# Nanobody design against a GIY-YIG domain-containing protein

The target is a GIY-YIG domain-containing protein, possibly just one domain of it. The binding site spans a helix, the neighbouring loops and strands, and the C-terminal stretch. The binder is a 122-residue nanobody (VHH).

Target sequence: MNSGIAQPGKAEPQWYLYLLECQRGTYTGITNNLAKRYQAHCTGKGARYTRANPPIALLGAEPFEDRAAASRAEYQLKQQTPSQKRRWAKQWPIQLDAH

Starting nanobody: QVQLQESGGGLVQPGGSLRLSCSASGSFSEFSIMGWYRQALGKQRELVANIANDGSTEYIDSVKGRFTISRDNAKNMVYLQMNSLKPEDTAVYFCNARDFDRDNPARLDIYWGQGTQVTVSS

Structure prediction before any mutation:
Amino acid sequence: MNSGIAQPGKAEPQWYLYLLECQRGTYTGITNNLAKRYQAHCTGKGARYTRANPPIALLGAEPFEDRAAASRAEYQLKQQTPSQKRRWAKQWPIQLDAH
Amino acid sequence: QVQLQESGGGLVQPGGSLRLSCSASGSFSEFSIMGWYRQALGKQRELVANIANDGSTEYIDSVKGRFTISRDNAKNMVYLQMNSLKPEDTAVYFCNARDFDRDNPARLDIYWGQGTQVTVSS
Repeated sequence: MNSGIAQPGKAEPQWYLYLLECQRGTYTGITNNLAKRYQAHCTGKGARYTRANPPIALLGAEPFEDRAAASRAEYQLKQQTPSQKRRWAKQWPIQLDAH
Repeated sequence: QVQLQESGGGLVQPGGSLRLSCSASGSFSEFSIMGWYRQALGKQRELVANIANDGSTEYIDSVKGRFTISRDNAKNMVYLQMNSLKPEDTAVYFCNARDFDRDNPARLDIYWGQGTQVTVSS
């Protein structure tokens, strides 16, 4: 909080590192609002890559305590092969079947 | 529990039009995404179009200019207007909804309709 004013009882937003399946390839990113960011990607308002290559699935999302931790993990994941990224995503599944 | 029900499929000549409808039961968040997918015989299911709660849309290239997705949030309806239909558009069309759980922001719920057949043949 830049103002220095404490707001008791207000939780910080959860940060995530996430992996999207796109029509061709994958996209790696971080966010503190999965729902908003995923919607943006799906409707051409997310990133240049996903505008040209729309997402078809959200493969996984790993939670982090803060943005800095998510960013460090993002850097490491982006250097991995497509197979390694998909293996990582399986450890952090997002439930895909609703009831 | 969300349930999706498609209607409006059928047999149509090349160049013709069809309008698919999808009724949804239940409620969706402001971040919901609804859309249409299609699956031709022997092929994988593919995205056709997405629409967000605020009306923002995205289409695959092969349908741009011919198909229009629209959404009526008050009626919980999604539509796909398909014009200038071609034999290659022949497929089962599925309504789809995706929404994150309100209480678990890492849970993405995905809903599918049963599908409606569209056949474009002379």

All structures and effects described here come from computational prediction, not measurement, and real binding may differ. Numbering runs sequentially along each chain and follows no antibody scheme. Each mutant is made from, and compared with, the current lead, which is the starting nanobody until a mutant replaces it.

## I33K

I33K is a large setback for predicted binding. In CDR1, I33 rests against target Y38, Q39 and C42, and with lysine the complex cannot be modelled reliably. A long, charged side chain likely suits this uncharged helix face poorly.

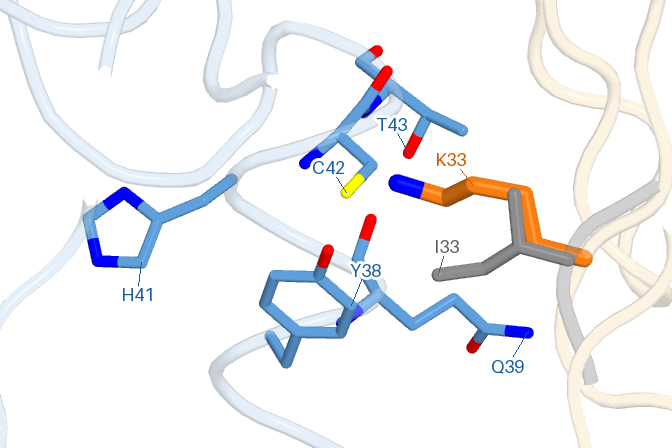
I33K laid onto the lead's pose near target Y38, Q39 and C42, with the old side chain gray, the new one orange and target residues blue. Throughout, dashed lines are the polar contacts of just the one model drawn; the description keeps to bonds found in a majority of the models.

## I33S/A52L

Introducing I33S/A52L sharply lowers predicted affinity. No dependable pose emerges. Serine offers target Y38, Q39 and C42 less nonpolar surface than I33, while leucine adds bulk where CDR2's A52 meets target Q39. Either could be responsible.

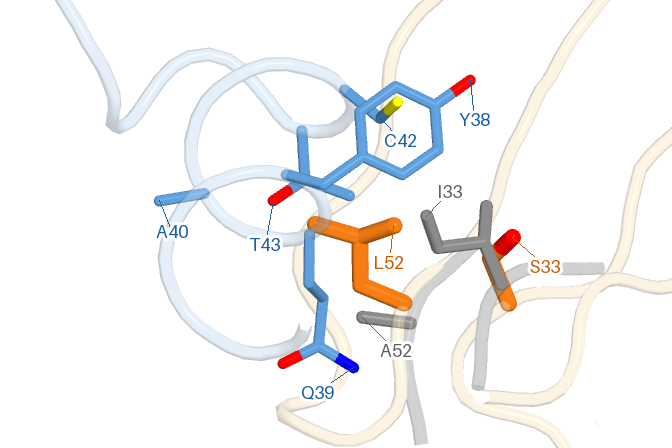
I33S/A52L laid onto the lead's pose beside target Y38, Q39, C42 and T43.

## I110F

Once I110F is made, the binder is expected to grip far more loosely. I110, in CDR3, lies against target L96 and shares a backbone hydrogen bond with it. The mutant's placement is uncertain, but an aromatic ring may be too large for this close backbone pairing.

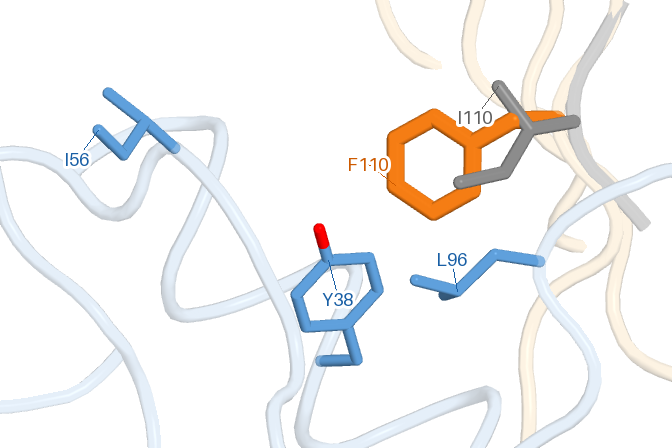
I110F laid onto the lead's pose near target Y38, I56 and L96.

## L108F/D109L

For L108F/D109L, the predicted result is much weaker binding. In CDR3, L108 nestles among target Y38, L58 and I94, while D109 only grazes target Q95 and L96. The pair enlarges one side chain and removes a charge from the other. It gives no trustworthy pose, and this mutant alone cannot separate the effects.

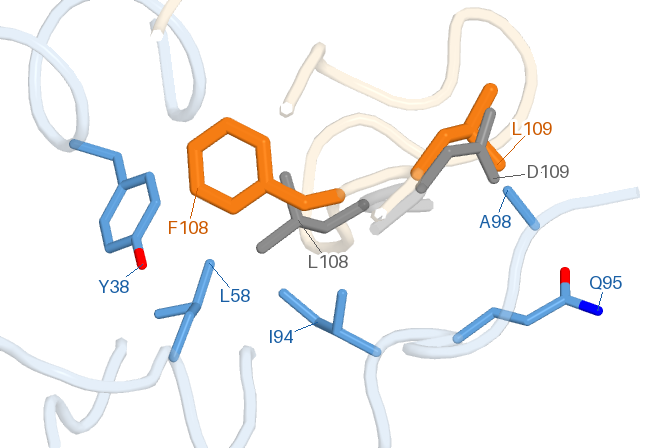
L108F/D109L laid onto the lead's pose near target Y38, L58, I94 and Q95.

## P105W

Introducing P105W greatly reduces modelled affinity. CDR3's P105 only brushes target Y16 and L34, whereas tryptophan spreads across target L34, A35, Y38, L58, I94 and L96. Binder L47 also reaches target P54, but binder L108 loses target I94 and binder I110 no longer rests on target L96. The ring appears to compete for a surface that CDR3 already covers.

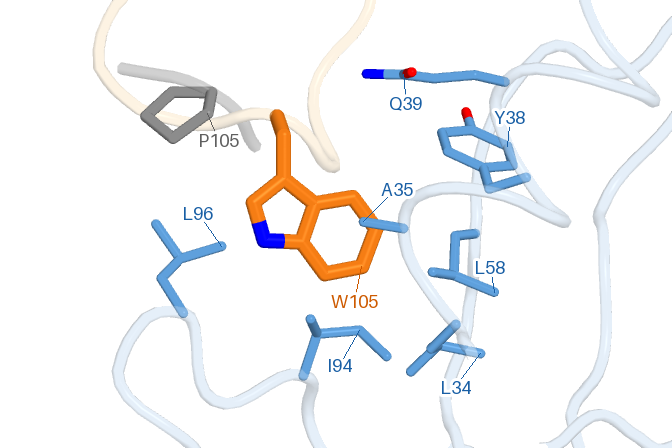
P105W near target L34, Y38, L58, I94 and L96, with the old binder laid onto the new pose.

## L108F

With L108F alone, the binder is predicted to hold on much less tightly. Leucine's fit against target Y38, L58 and I94 gives way to an unresolved binding mode. This substitution is therefore damaging in the model even without D109L, perhaps because a flat, rigid ring fits poorly where a branched aliphatic group sits.

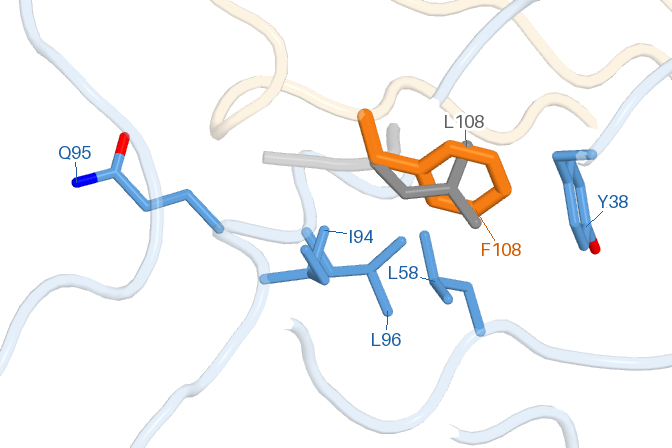
L108F beside target Y38, L58 and I94.

## F100L/A106P

F100L/A106P is expected to impair binding severely. In CDR3, F100 covers target L34, A35, Y38 and L58, and A106 touches target Y16. The mutant cannot be placed with confidence. Leucine shrinks a broad hydrophobic contact and proline constrains the loop, so neither can be singled out.

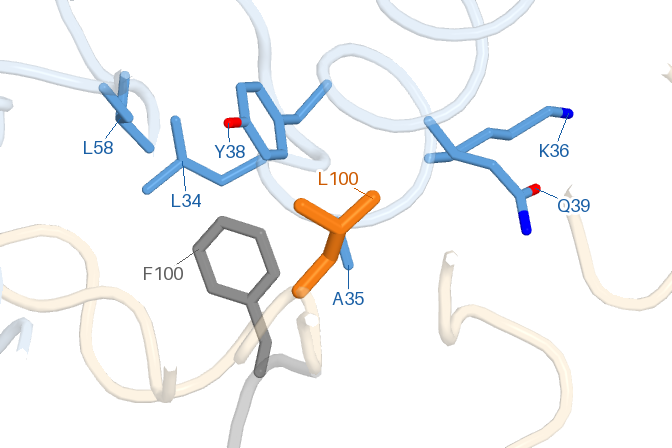
F100L laid onto the lead's pose near target L34, A35, Y38 and L58.

## T57H/D109M

Introducing T57H/D109M cuts predicted affinity steeply. CDR2's T57 hardly reaches target T43, and CDR3's D109 only skims target Q95 and L96. The mutant has no reliable pose, and these marginal contacts do not explain why.

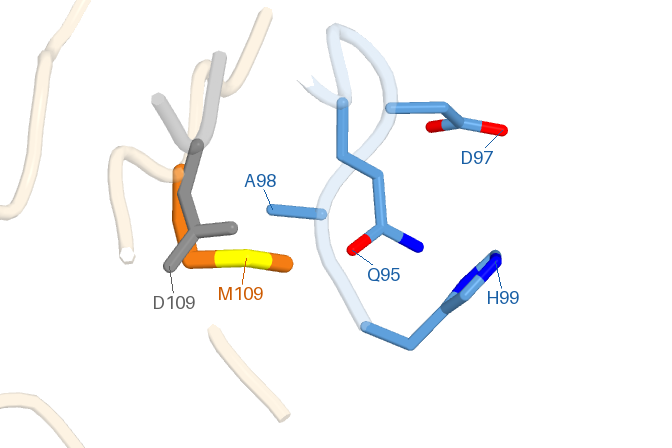
D109M laid onto the lead's pose near target Q95, D97, A98 and H99.

## E58N

Once E58N is made, the binder is expected to grip more tightly than the current lead. In CDR2, E58 leans on target T43 and P54. Asparagine keeps T43 and hydrogen bonds to the backbone of target R51, while framework L47 takes up the contact with target P54. The shorter, neutral amide can donate a hydrogen bond, which glutamate cannot, and this may explain the gain. This mutant becomes the current lead.

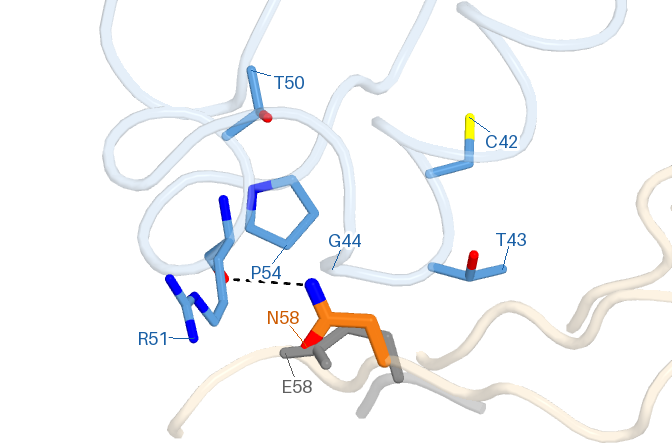
E58N beside target T43, R51 and P54.

## Y111L

Y111L is a probable impairment. At the end of CDR3, the current lead's Y111 lies against target A98 and H99, but leucine retains only H99. The broader aromatic ring seems to cover the target's C-terminus better.

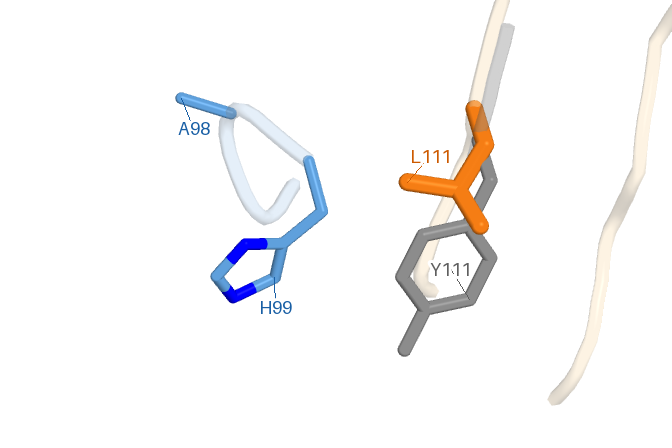
Y111L beside target A98 and H99.

## D54F

Introducing D54F lowers predicted affinity. D54, in CDR2, forms a salt bridge with target K45 in the current lead, while phenylalanine finds no lasting contact. Binder S56 also loses its hydrogen bond to K45, and binder F31 no longer rests on target Q39. Polar partners seem to suit this lysine better than a nonpolar ring does.

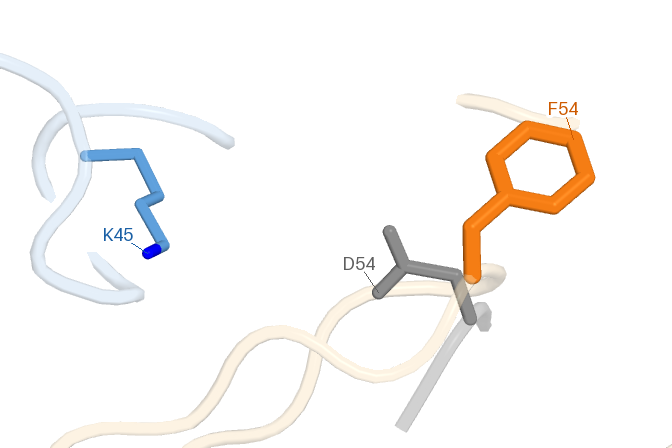
D54F near target K45.

## D109P

After D109P, the binder's grip is expected to loosen. D109 grazes target L96, proline similarly grazes target Q95 and D97, and binder F31 stops resting on target Q39. These small changes explain little, though proline may distort CDR3 where it runs alongside the target's backbone.

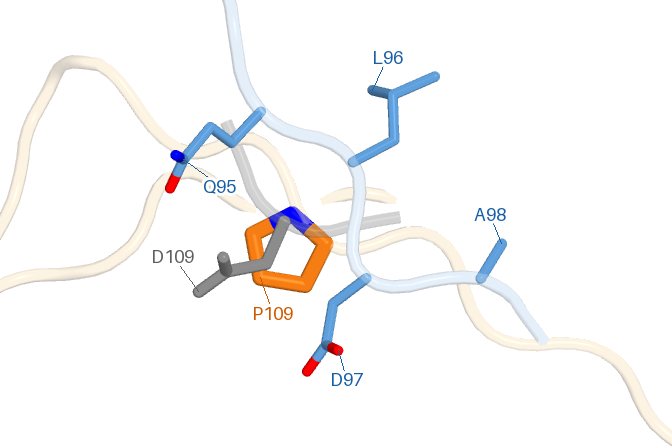
D109P near target Q95, L96 and D97.

## I33L

For I33L, the prediction is a large loss of binding. Of isoleucine's partners on the target, Y38, Q39 and C42, leucine keeps only C42. Binder E30 loses its backbone hydrogen bond to target Q39, F31 stops resting on that residue, and L47 leaves target P54. New contacts between binder D109 and target H99 do not compensate. Since leucine is equally large and nonpolar, isoleucine's branching close to the backbone probably matters.

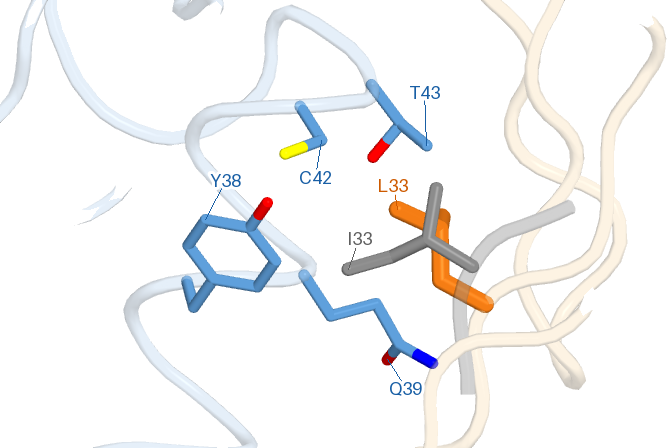
I33L beside target Y38, Q39 and C42.

## I51F

Introducing I51F strongly reduces computed affinity. I51, in CDR2, scarcely meets target T43, yet the mutant yields no credible pose. The contacts offer no explanation. This position usually faces into a nanobody's core, so a ring might disturb the loop's support.

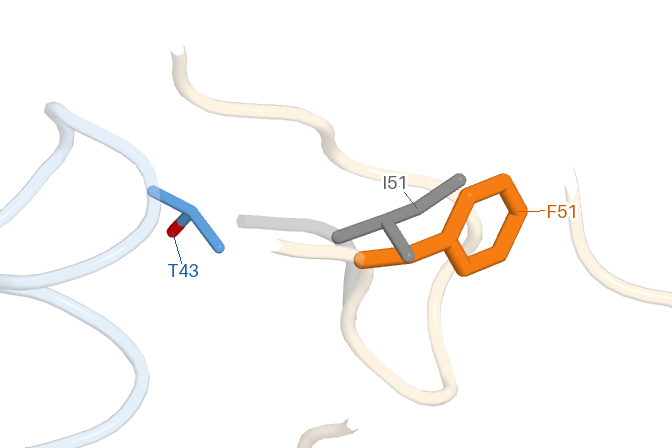
I51F near target T43.

## R98N

Once R98N is made, the binder is predicted to grip far less firmly. CDR3's R98 hydrogen bonds to target Y38 in the starting design but only brushes Y38 and C42 in the current lead. Asparagine makes no stable target contact. Binder I33 also loses target Y38, binder L47 loses target P54, and binder N58 loses its bond to target R51. The long arginine may help position its neighbours.

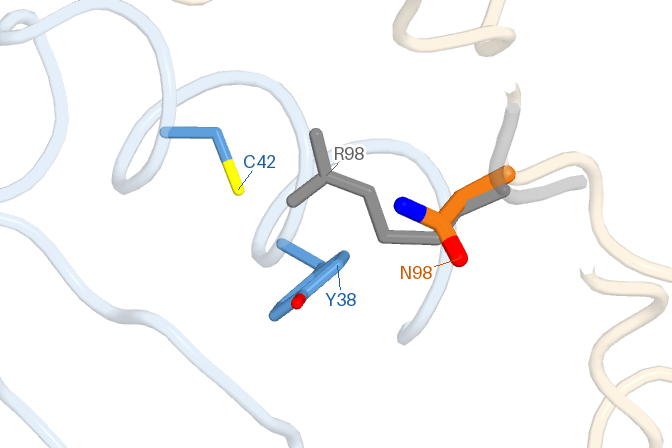
R98N near target Y38 and C42.

## A106L

A106L is a probable improvement. Like alanine, leucine touches target Y16, and this CDR3 position now shares a backbone hydrogen bond with target Q95. Binder D109 gains a hydrogen bond and close contact with target H99, although binder F31 stops resting on target Q39 and binder L47 leaves target P54. The larger nonpolar side chain may help seat CDR3 along the C-terminal strand. The substitution joins E58N in the current lead.

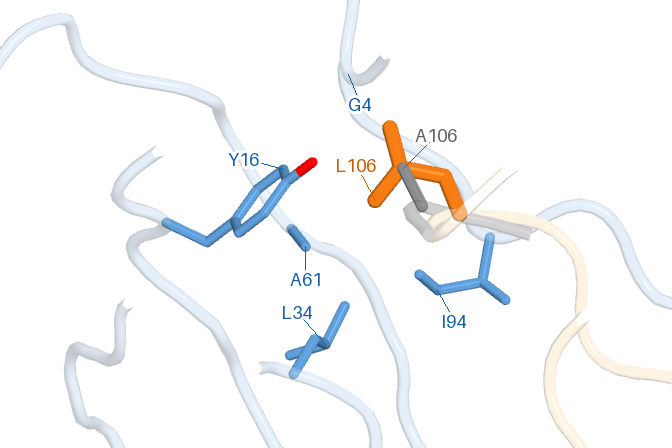
A106L near target Y16, L34, A61 and I94.

## L108I/I110V

Introducing L108I/I110V raises predicted affinity. In the current lead, CDR3's pairing with the target has shifted: L108 makes backbone hydrogen bonds with target Q95 and D97, I110 does so with target D97 and H99, and both side chains touch target L96. The mutant preserves these bonds. I108 keeps L96 and adds target I94, while V110 gives up L96.

Isoleucine and valine are beta-branched and favor extended strands, which may suit this pairing, though neither substitution can be credited alone. Both are carried into the current lead.

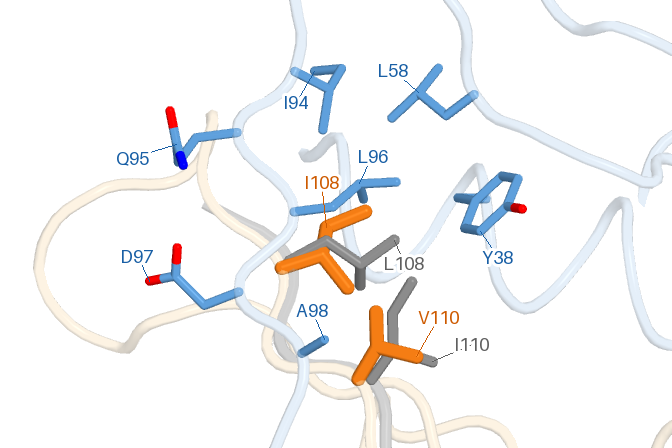
L108I/I110V alongside target I94, Q95, L96 and D97.

## I108V

With I108V, the binder is expected to hold the target less tightly. Valine keeps isoleucine's contacts with target I94 and L96 and its backbone bonds to target Q95 and D97, and binder F31 gains a backbone hydrogen bond to target Q39. The contacts thus do not explain the loss, although the smaller side chain may fill the space less well. I108 stays.

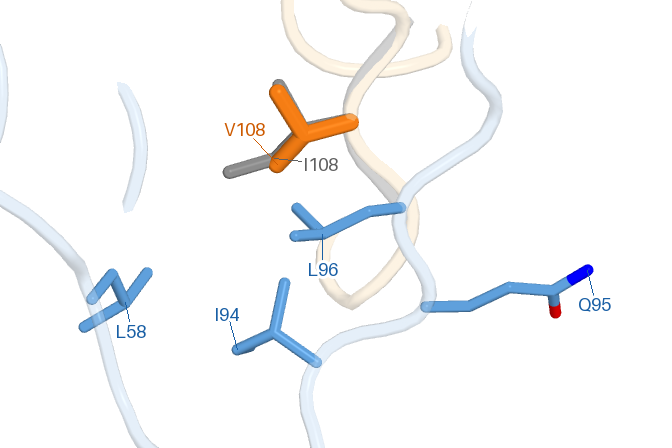
I108V beside target L58, I94 and L96.

## Final design

The best design overall carries E58N/A106L/L108I/I110V. It is predicted to bind far better than the starting nanobody, and its interface is modelled with confidence.

Final nanobody: QVQLQESGGGLVQPGGSLRLSCSASGSFSEFSIMGWYRQALGKQRELVANIANDGSTNYIDSVKGRFTISRDNAKNMVYLQMNSLKPEDTAVYFCNARDFDRDNPLRIDVYWGQGTQVTVSS

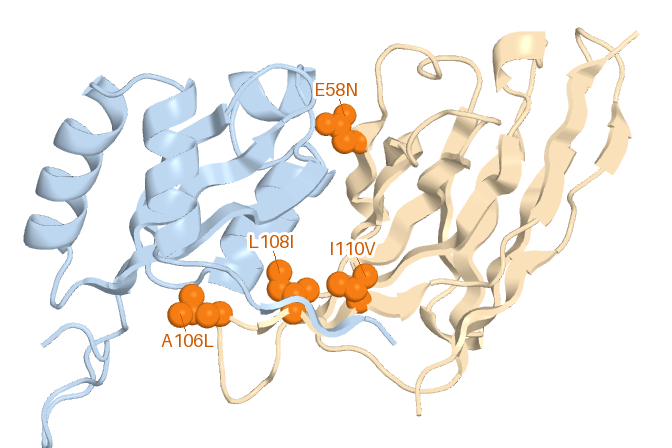
The final complex, with the target pale blue, the binder pale orange and the side chains that differ from the start shown as orange spheres.

## What the predictions favor against this target

On the target's helix, the predictions favor closely fitted nonpolar side chains. Binder I33 meets target Y38, Q39 and C42, and neither lysine nor leucine can replace it. Binder F31 and F100 cover the helix's beginning, with F100 also reaching target L58, though neither ring is tested in isolation.

Around the helix's far end, they favor polar groups. Binder N50 bonds to the backbone of target C42, and the neutral amide of binder N58 to that of target T50 and R51. Near target K45, aspartate is preferred to phenylalanine at binder position 54.

Along the target's C-terminus, they favor an extended CDR3, with binder L106, I108 and V110 pairing backbone to backbone with target Q95, D97 and H99. Medium-sized aliphatic side chains suit these positions, and isoleucine is preferred to valine at 108. Binder R107 forms a salt bridge with target D97, while binder D109 and Y111 engage target H99.

The changes to avoid in the binder are large aromatic rings at 51, 105, 108 and 110, proline at 109, leucine at 111 and asparagine at 98. Even residues that hardly touch the target can be costly to replace, and extra hydrophobic contact appears not to help when it displaces an existing fit.